# A minibinder against a TlpA family protein disulfide reductase

The target is a TlpA family protein disulfide reductase from Acidobacteriota.

Target sequence: MPPIPVVPSRGSDTGVPVPQSATTSQVGWTMLDGRRARPADYRGQVLVLDFWATYCPPCREQTPHLIALQRRYGAQGLQVVGINVGGDEDRPKVAGFVEQYGIQYPLGYPDQAMSELYFSDTSAIPQTYIFDRTGRLAKRFVGYDTSTSTELEQVIKDALSAAAPTD

Starting binder sequence: SELERLEEALRIVREIKFLLSDMRVMKVVAEVFGDEAGYNFLRDAMKELNKWDDYLREEIAKARQ

In silico complex, binder last:
């Protein structure tokens, strides 16, 4: 039986807030090559965490837009990271998905604590977290529609325009 | 009122969209229907709900004028 996500039910109190800063905890993910990473490792860059699964149609619809954004803004300090939350059954499908879409940004798998924290109020996907250069949450998107891609790019452009932290 | 009914319908459509966006729901649909058919069902259902969302938003805007 797959583990039950730690997400409040609809209609219950959403008392555990999602992260407002990349530095509020030591949660992180394991990259495909086995290296560990955390949101705090990306201070100075604009970090986009994309939580997705191969069976998620709006996740698949969002993926080409994320690829285009990484290509367009990567040299300016944008780093997209895809975090697969599809579980053990989804992991073998990730390599095929990467090849199909031509994904060149890093992918990884969340530790349990990251899943609990970033999905504390809902288990909906995709979820997209954008942290600015200081590690502060600039915007969170839950779900995807055509307006999401426009808003996402505008948030990224605004965050990239801010000065990098001096310390 | 007509506005209240339209707003309730939009709320319901968005609740259904959120339910279908739950990764546990998506996973079960894939398991029940198979990967390809489950994916197509979810994609097509979300597409239809987005059309209802668009329609209801436009009608609410008209009713508020």
């Amino acid at each position: 039986m797959p583990p039950i996500p730690v997400v409040p039910s609809r209609g219950s109190d959403t008392g555990v807030p999602v992260p407002q800063s990349a530095t509020t905890s030591q949660v992180g993910w394991t990259m495909l090559d086995g290296r560990r990473a955390r949101p705090a490792d990306y201070r100075g860059q604009v970090l986009v965490l994309d939580f997705w699964a191969t069976y998620c149609p709006p996740c698949r619809e969002q993926t080409p837009h994320l690829i285009a954004l990484q290509r367009r803004y990567g040299a300016q300090g944008l780093q997209v990271v895809g975090i697969n939350v599809g579980g053990d059954e989804d992991r073998p499908k990730v390599a095929g998905f990467v090849e199909q879409y031509g994904i060149q940004y890093p992918l990884g798998y969340p530790d349990q604590a990251m899943s609990e924290l970033y999905f504390s109020d809902t288990s909906a996907i995709p979820q997209t977290y954008i942290f600015d250069r200081t590690g502060r949450l600039a915007k969170r998107f839950v779900g995807y529609d055509t307006s999401t891609s426009t808003e996402l790019e505008q948030v990224i452009k605004d965050a990239l325009s801010a000065a990098a932290p001096t310390d | 009122s007509e506005l209240e009914r339209l707003e309730e319908a939009l709320r319901i459509v968005r609740e259904i969209k959120f339910l279908l966006s739950d990764m546990r729901v998506m996973k079960v649909v894939a398991e029940v229907f198979g990967d390809e058919a489950g994916y197509n069902f979810l994609r097509d259902a979300m597409k239809e709900l987005n059309k209802w969302d668009d329609y209801l938003r436009e009608e609410i805007a008209k009713a508020r004028q």

All structures and outcomes here are computed predictions, and none has been tested by experiment.

## Around the target's Y55 and P57

Round 1 introduces M23Y/M26Q/A45V, and the complex is likely looser than with the starting design. Binder Y23 keeps the methionine's contacts with target V85, F119, S123 and I125 and adds a backbone hydrogen bond to Y55. Binder Q26 still meets target Y55 and C56 but loses P58 and I125, while position 45 stays off the interface. A polar amide may suit this nonpolar patch poorly, though no mutation is tested alone. The starting design remains the current lead.

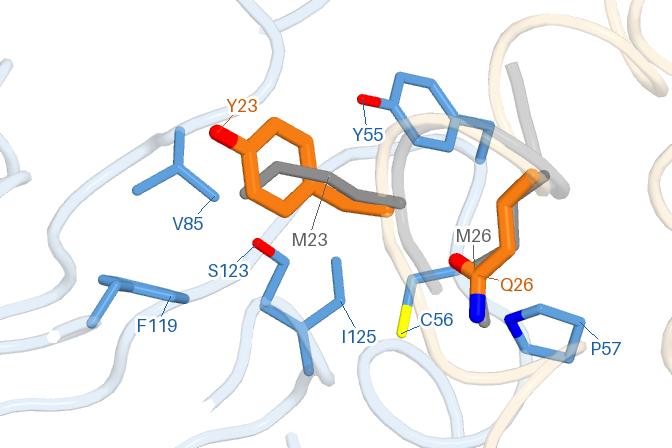
M23Y and M26Q near target Y55, C56, V85, F119 and I125, with old side chains in gray, new ones in orange and target residues in blue. Each close-up shows one of several predicted models, with close polar atoms joined by dashes; the description keeps to bonds found in a majority of the models.

Under F18I/L19K/Y39T, in round 2, interaction with the target is predicted to be disfavoured. Binder I18 gives up target V142 and only grazes P5, and T39 keeps target P57 but no longer reaches R60. Position 19 makes no lasting contact either way. The binder shifts: its R11, R14 and M26 pick up target P5, V7 and P57, while its R43 leaves P57. These new contacts apparently cannot make up for the old fit, and the mutations are dropped.

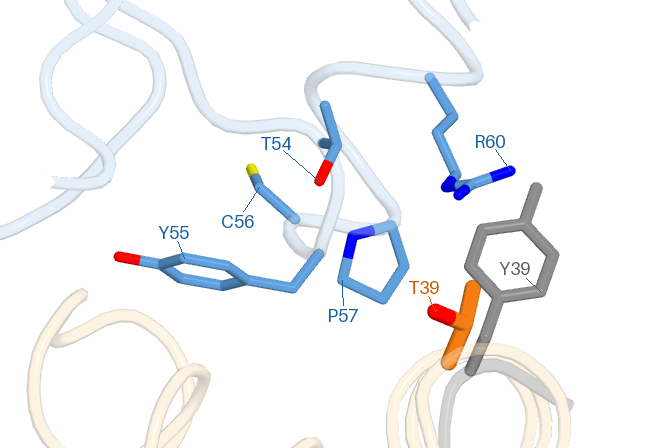
Y39T beside target Y55, P57 and R60.

The predicted outcome of D22Q/K27R/L42A, in round 3, is a large loss of binding. In the current lead, binder D22 brushes target S123 and A124, K27 lies against target Y55 and pairs with E89, and L42 rests on target P57. The variant cannot be placed reliably, so its contacts are unknown. Removing leucine's cover from the proline is one plausible cause of the loss. The current lead stands.

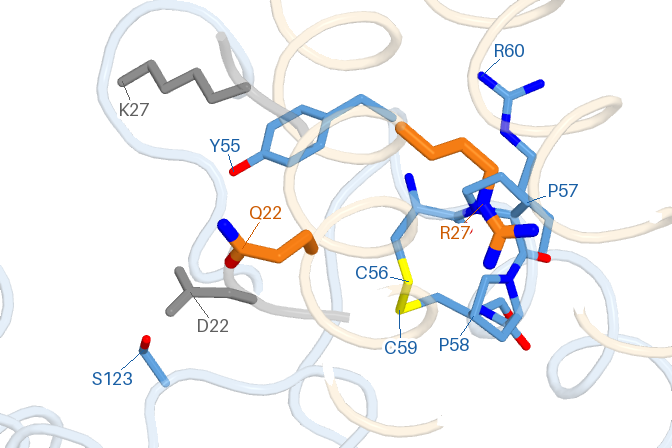
D22Q and K27R near target Y55, P57 and S123, with the variant laid onto the earlier design's pose.

With M46F alone, in round 4, the complex is likely tighter than with the current lead. The binder's methionine has no lasting contact, whereas phenylalanine lies against target P57 and P58. Aromatic faces stack well on proline rings, which probably explains the gain. This variant becomes the current lead.

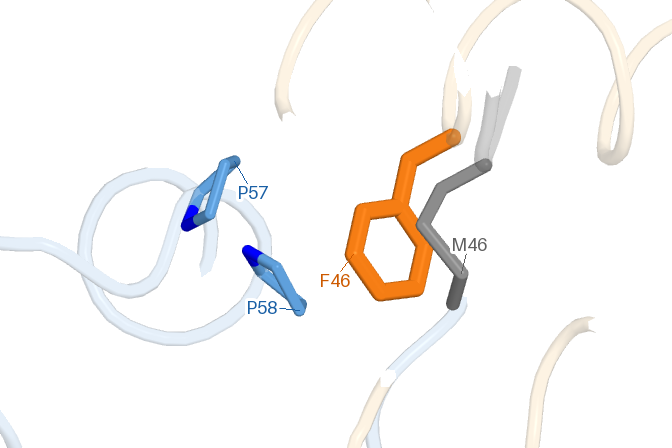
M46F beside target P57 and P58.

## The target's A124 region and proline pair

Under F18M/D22L/F46R, in round 5, binding is expected to be strongly disfavoured. Binder position 18 moves from target P8 to T122 and V142, and position 22 from target S123 to A124. Binder R46 keeps target P58 but loses P57. Elsewhere, binder M23 parts from target F119, and binder Y39 from target Y55. Given round 4, putting a charge in place of the ring over the prolines is a likely contributor. None of the mutations is kept.

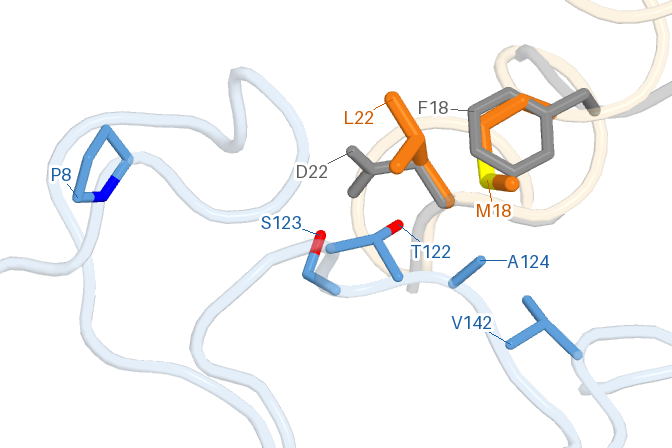
F18M and D22L among target P8, T122, S123, A124 and V142.

The computed outcome of L42R, in round 6, is a large loss of binding. The binder's leucine sits against target P57, and with arginine no dependable binding arrangement emerges. This single mutation shows how sensitive the position is. Together with round 3, it suggests a need for a medium-sized nonpolar side chain, since alanine covers little and arginine is long and costly to bury. L42 stays.

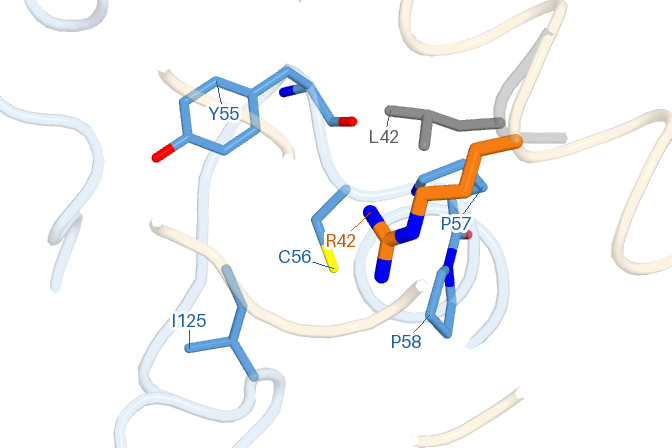
L42R near target Y55, C56, P57, P58 and I125, with the variant laid onto the earlier design's pose.

In round 7, the complex bearing F18L is likely no different in strength from the current lead. Binder position 18 exchanges its contact with target P8 for glancing ones with T122, A124 and V142, and binder R57 gains a hydrogen bond to target T146. An aromatic ring thus seems dispensable here, so the earlier losses cannot simply be blamed on its removal. The current lead keeps F18.

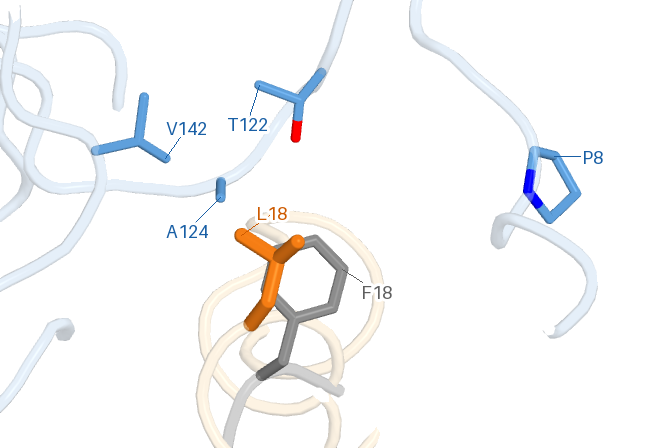
F18L among target P8, T122, A124 and V142.

Under M26K/Y39W/F46I, in round 8, interaction is predicted to be heavily disfavoured. In the current lead, binder M26 touches target Y55, C56, P58 and I125, binder Y39 spans target Y55, P57 and R60, and binder F46 covers both prolines. The variant finds no reliable placement. Adding a charge, enlarging one ring and removing another may together spoil this largely nonpolar patch, but their effects cannot be separated. The variant is set aside.

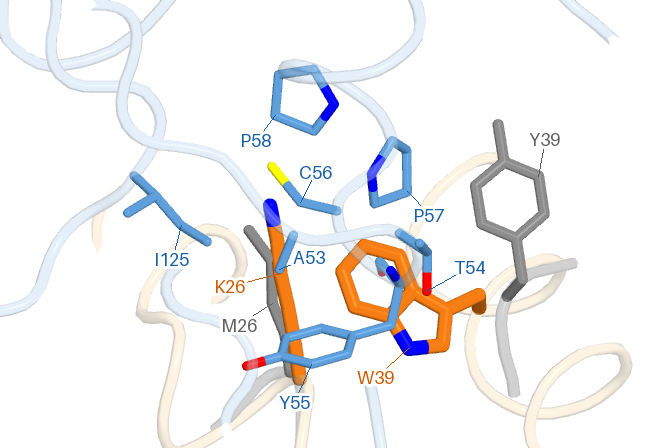
Y39W and M26K near target Y55, C56, P57, P58 and I125, with the variant laid onto the earlier design's pose.

## The edges at the target's K93, D145 and R10

The predicted outcome of V28F/D35E/D53M, in round 9, is a gain in binding. Binder E35 preserves the salt bridge to target K93 and also lies along that lysine. Binder M53 brushes target D145, and position 28 stays clear of the target. Binder K17 now hydrogen-bonds to the backbone of target Y144, and binder R57 forms a salt bridge with D145. Removing the acid at position 53 may ease the approach to this acidic target residue, though that effect is not isolated. All three mutations enter the current lead.

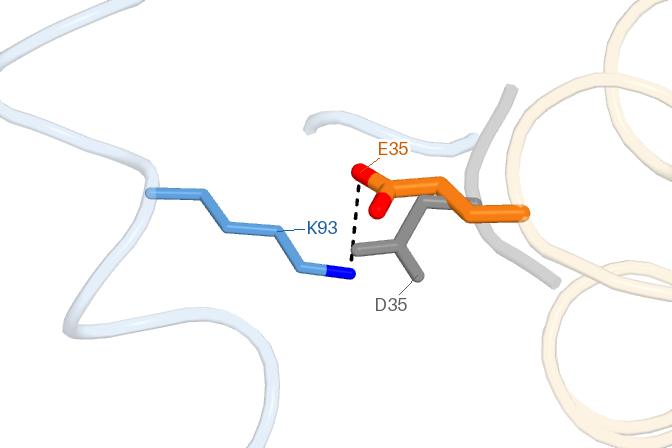
D35E beside target K93.

With L19I/F28L/E35D, in round 10, the complex is likely about as tight as before. Binder positions 19 and 28 make no lasting contact in either form. Binder D35 loses the extra packing against target K93 but retains the salt bridge. Either acid appears to serve, which argues against glutamate's length as the main source of the previous gain. The current lead is unchanged.

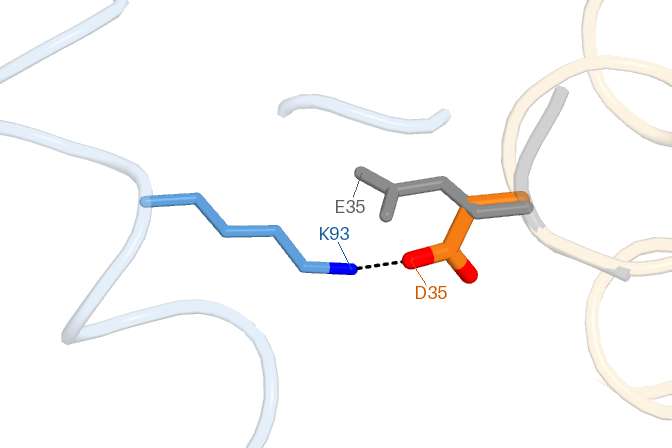
E35D beside target K93.

Under E15G/K17M/A30L, in round 11, interaction is expected to be favoured. Binder L30 reaches target Y55, which alanine does not. Binder M17 trades the hydrogen bond to target Y144 for packing against D145, and G15 grazes target V7. Binder Y39 gains a hydrogen bond to target R60, and binder N50 settles against target T146 and bonds to its backbone. Binder E31 also no longer lies near the like-charged target E89. Better cover of the tyrosine and less repulsion may both help, but the credit belongs to the whole set, which becomes the current lead.

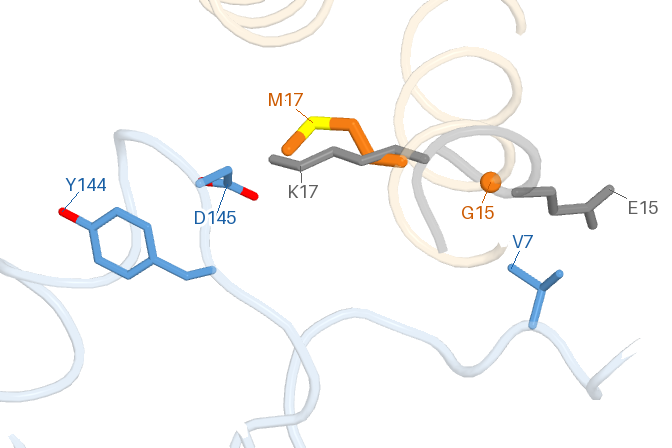
K17M and E15G near target V7, Y144 and D145.

The computed outcome of R14K/F33M/A63V, in round 12, is no real change in binding. Binder R14 only skims target R10, and lysine loses even that. Positions 33 and 63 have no lasting target contact before or after. So little changes at the interface that a neutral result is unsurprising, and the mutations are not retained.

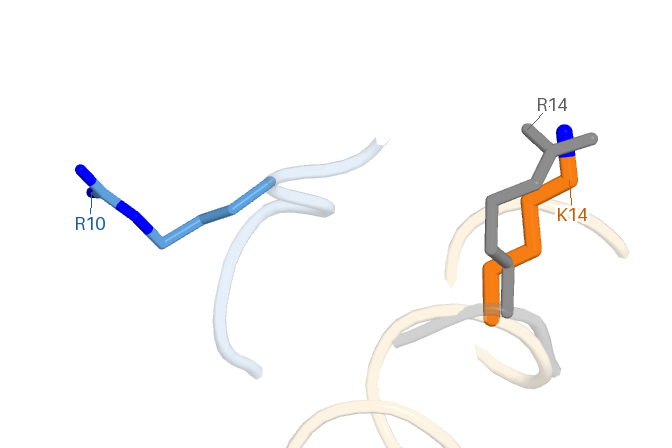
R14K near target R10.

## The target's S123 loop and the flank at R60

In round 13, the complex bearing F18Y/D22L/K27Y is likely looser than with the current lead. Binder F18 now nestles among target P5, P8, A124 and V142. Tyrosine keeps only A124 of these, meeting V7 and hydrogen-bonding to T122 instead. Binder L22 moves from target S123 to A124, and Y27 leaves target Y55 for a faint touch on E89. The hydrogen bonds from binder Y39 and N50 also disappear. The new hydroxyl bond seems too little to offset these losses, and the variant is dropped.

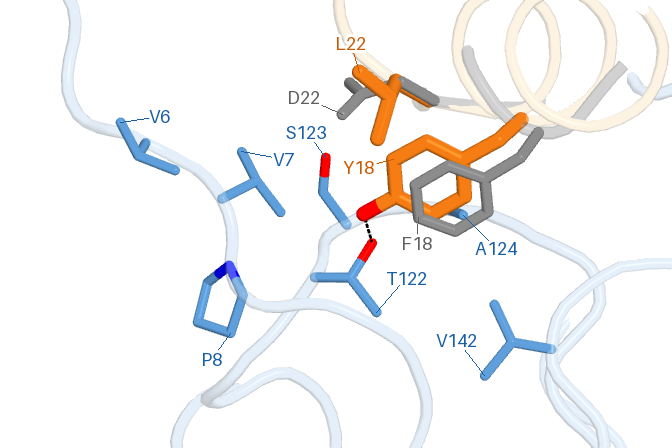
F18Y and D22L among target V7, P8, T122, S123, A124 and V142.

Under E8R/F33M/E48V, in round 14, binding is predicted to be essentially unaffected. None of these binder positions holds a contact with the target in either form. The hydrogen bond from binder Y39 to target R60 is lost, which suggests that it matters little by itself. The current lead stays.

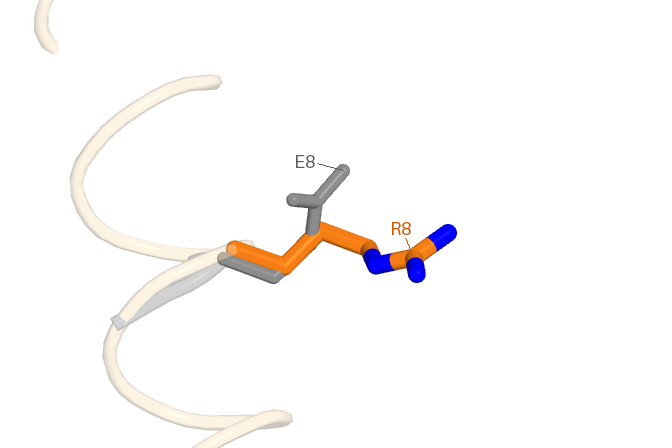
E8R on the binder, with no target residue close enough to be drawn.

The predicted outcome of R24S/Y39N/R43L, in round 15, is a loss of binding. Binder Y39 lies across target Y55, P57 and R60, whereas asparagine only grazes Y55 and R60. Binder L43 has a lighter hold on target P57 than arginine does, and S24 loses faint contacts with target P3 and S123. Binder N50's backbone bond to target T146 goes too. As with threonine in round 2, a small side chain at 39 probably leaves this surface poorly covered. The mutations are discarded.

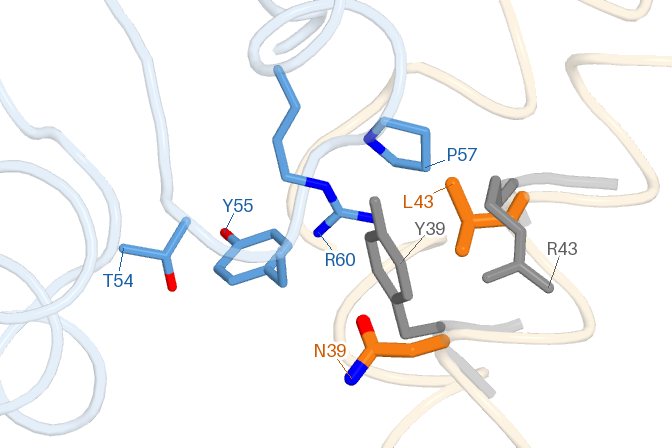
Y39N and R43L near target Y55, P57 and R60.

With D22S/M23F/M53R, in round 16, the complex is likely looser than with the current lead. Binder S22 adds a hydrogen bond to target S123, F23 keeps all the methionine's contacts, and R53 adds a salt bridge to target D145. These local changes do not explain the result. Farther away, binder R43 leaves target P57 and the hydrogen bonds from binder Y39 and N50 vanish, so the wider fit may be disturbed. The current lead is retained.

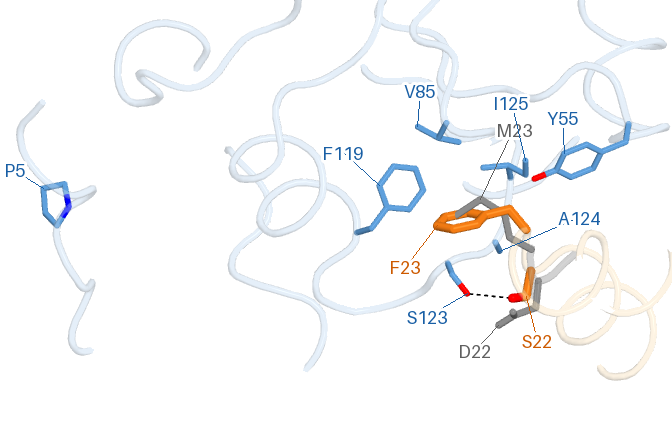
M23F and D22S near target V85, F119, S123, A124 and I125.

Under S21K/R24Q/E35A, in round 17, interaction is expected to be strongly disfavoured. Binder K21 keeps the backbone hydrogen bond to target I125 and adds contact with G143, while Q24 loses light contacts with target P3 and S123. Binder A35 cannot form the salt bridge to target K93. Binder F18 also slips off target A124 and V142, and binder Y39 loses its bond to target R60. Both the missing acid and the added bulk at 21 are plausible causes. These mutations are not adopted.

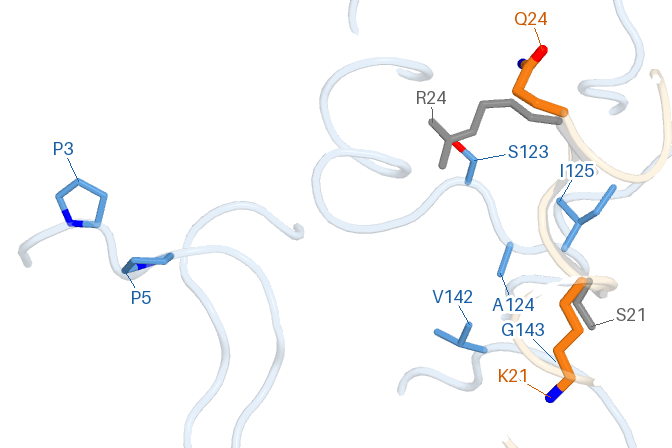
S21K and R24Q near target P3, S123, I125, V142 and G143.

## What the target wants from a binder

The best design overall comes from round 11. It carries E15G/K17M/V28F/A30L/D35E/M46F/D53M and is predicted to bind far better than the starting design, with a confidently modelled interface.

Final binder sequence: SELERLEEALRIVRGIMFLLSDMRVMKFVLEVFGEEAGYNFLRDAFKELNKWMDYLREEIAKARQ

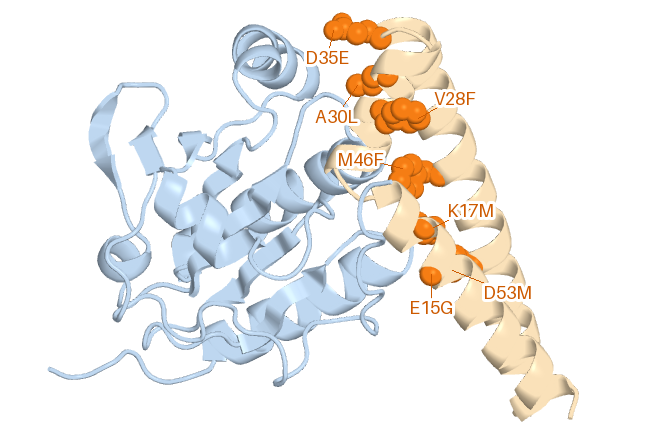
The whole final complex, with the target in pale blue, the binder in pale orange and side chains that differ from the start as orange spheres.

Above all, the predictions favour nonpolar and aromatic cover over target Y55, P57 and P58. The firmest evidence, from single mutations, supports leucine at binder position 42 and phenylalanine at 46. Grouped mutations also point to binder M26, L30 and Y39. Beside this patch, binder M23 lies against target V85, F119 and I125, while the backbones of binder S21 and M23 bond to target I125 and S123. Binder position 18 accepts phenylalanine or leucine.

At the edges, the predictions favour an acid, of either length, at binder position 35 opposite target K93. Near target D145 and T146, the best design uses binder M17 and M53 for packing and N50, D54 and R57 for polar contacts, though their separate contributions are untested.

The predictions argue most clearly against arginine at binder position 42. More tentatively, they advise against polar or charged side chains at 26 and 46, small ones at 39 and 42, aromatic rings at 23, replacing D22, and a long side chain at 21. An added hydrogen bond or salt bridge brings no predicted benefit in these rounds when established packing is lost along with it.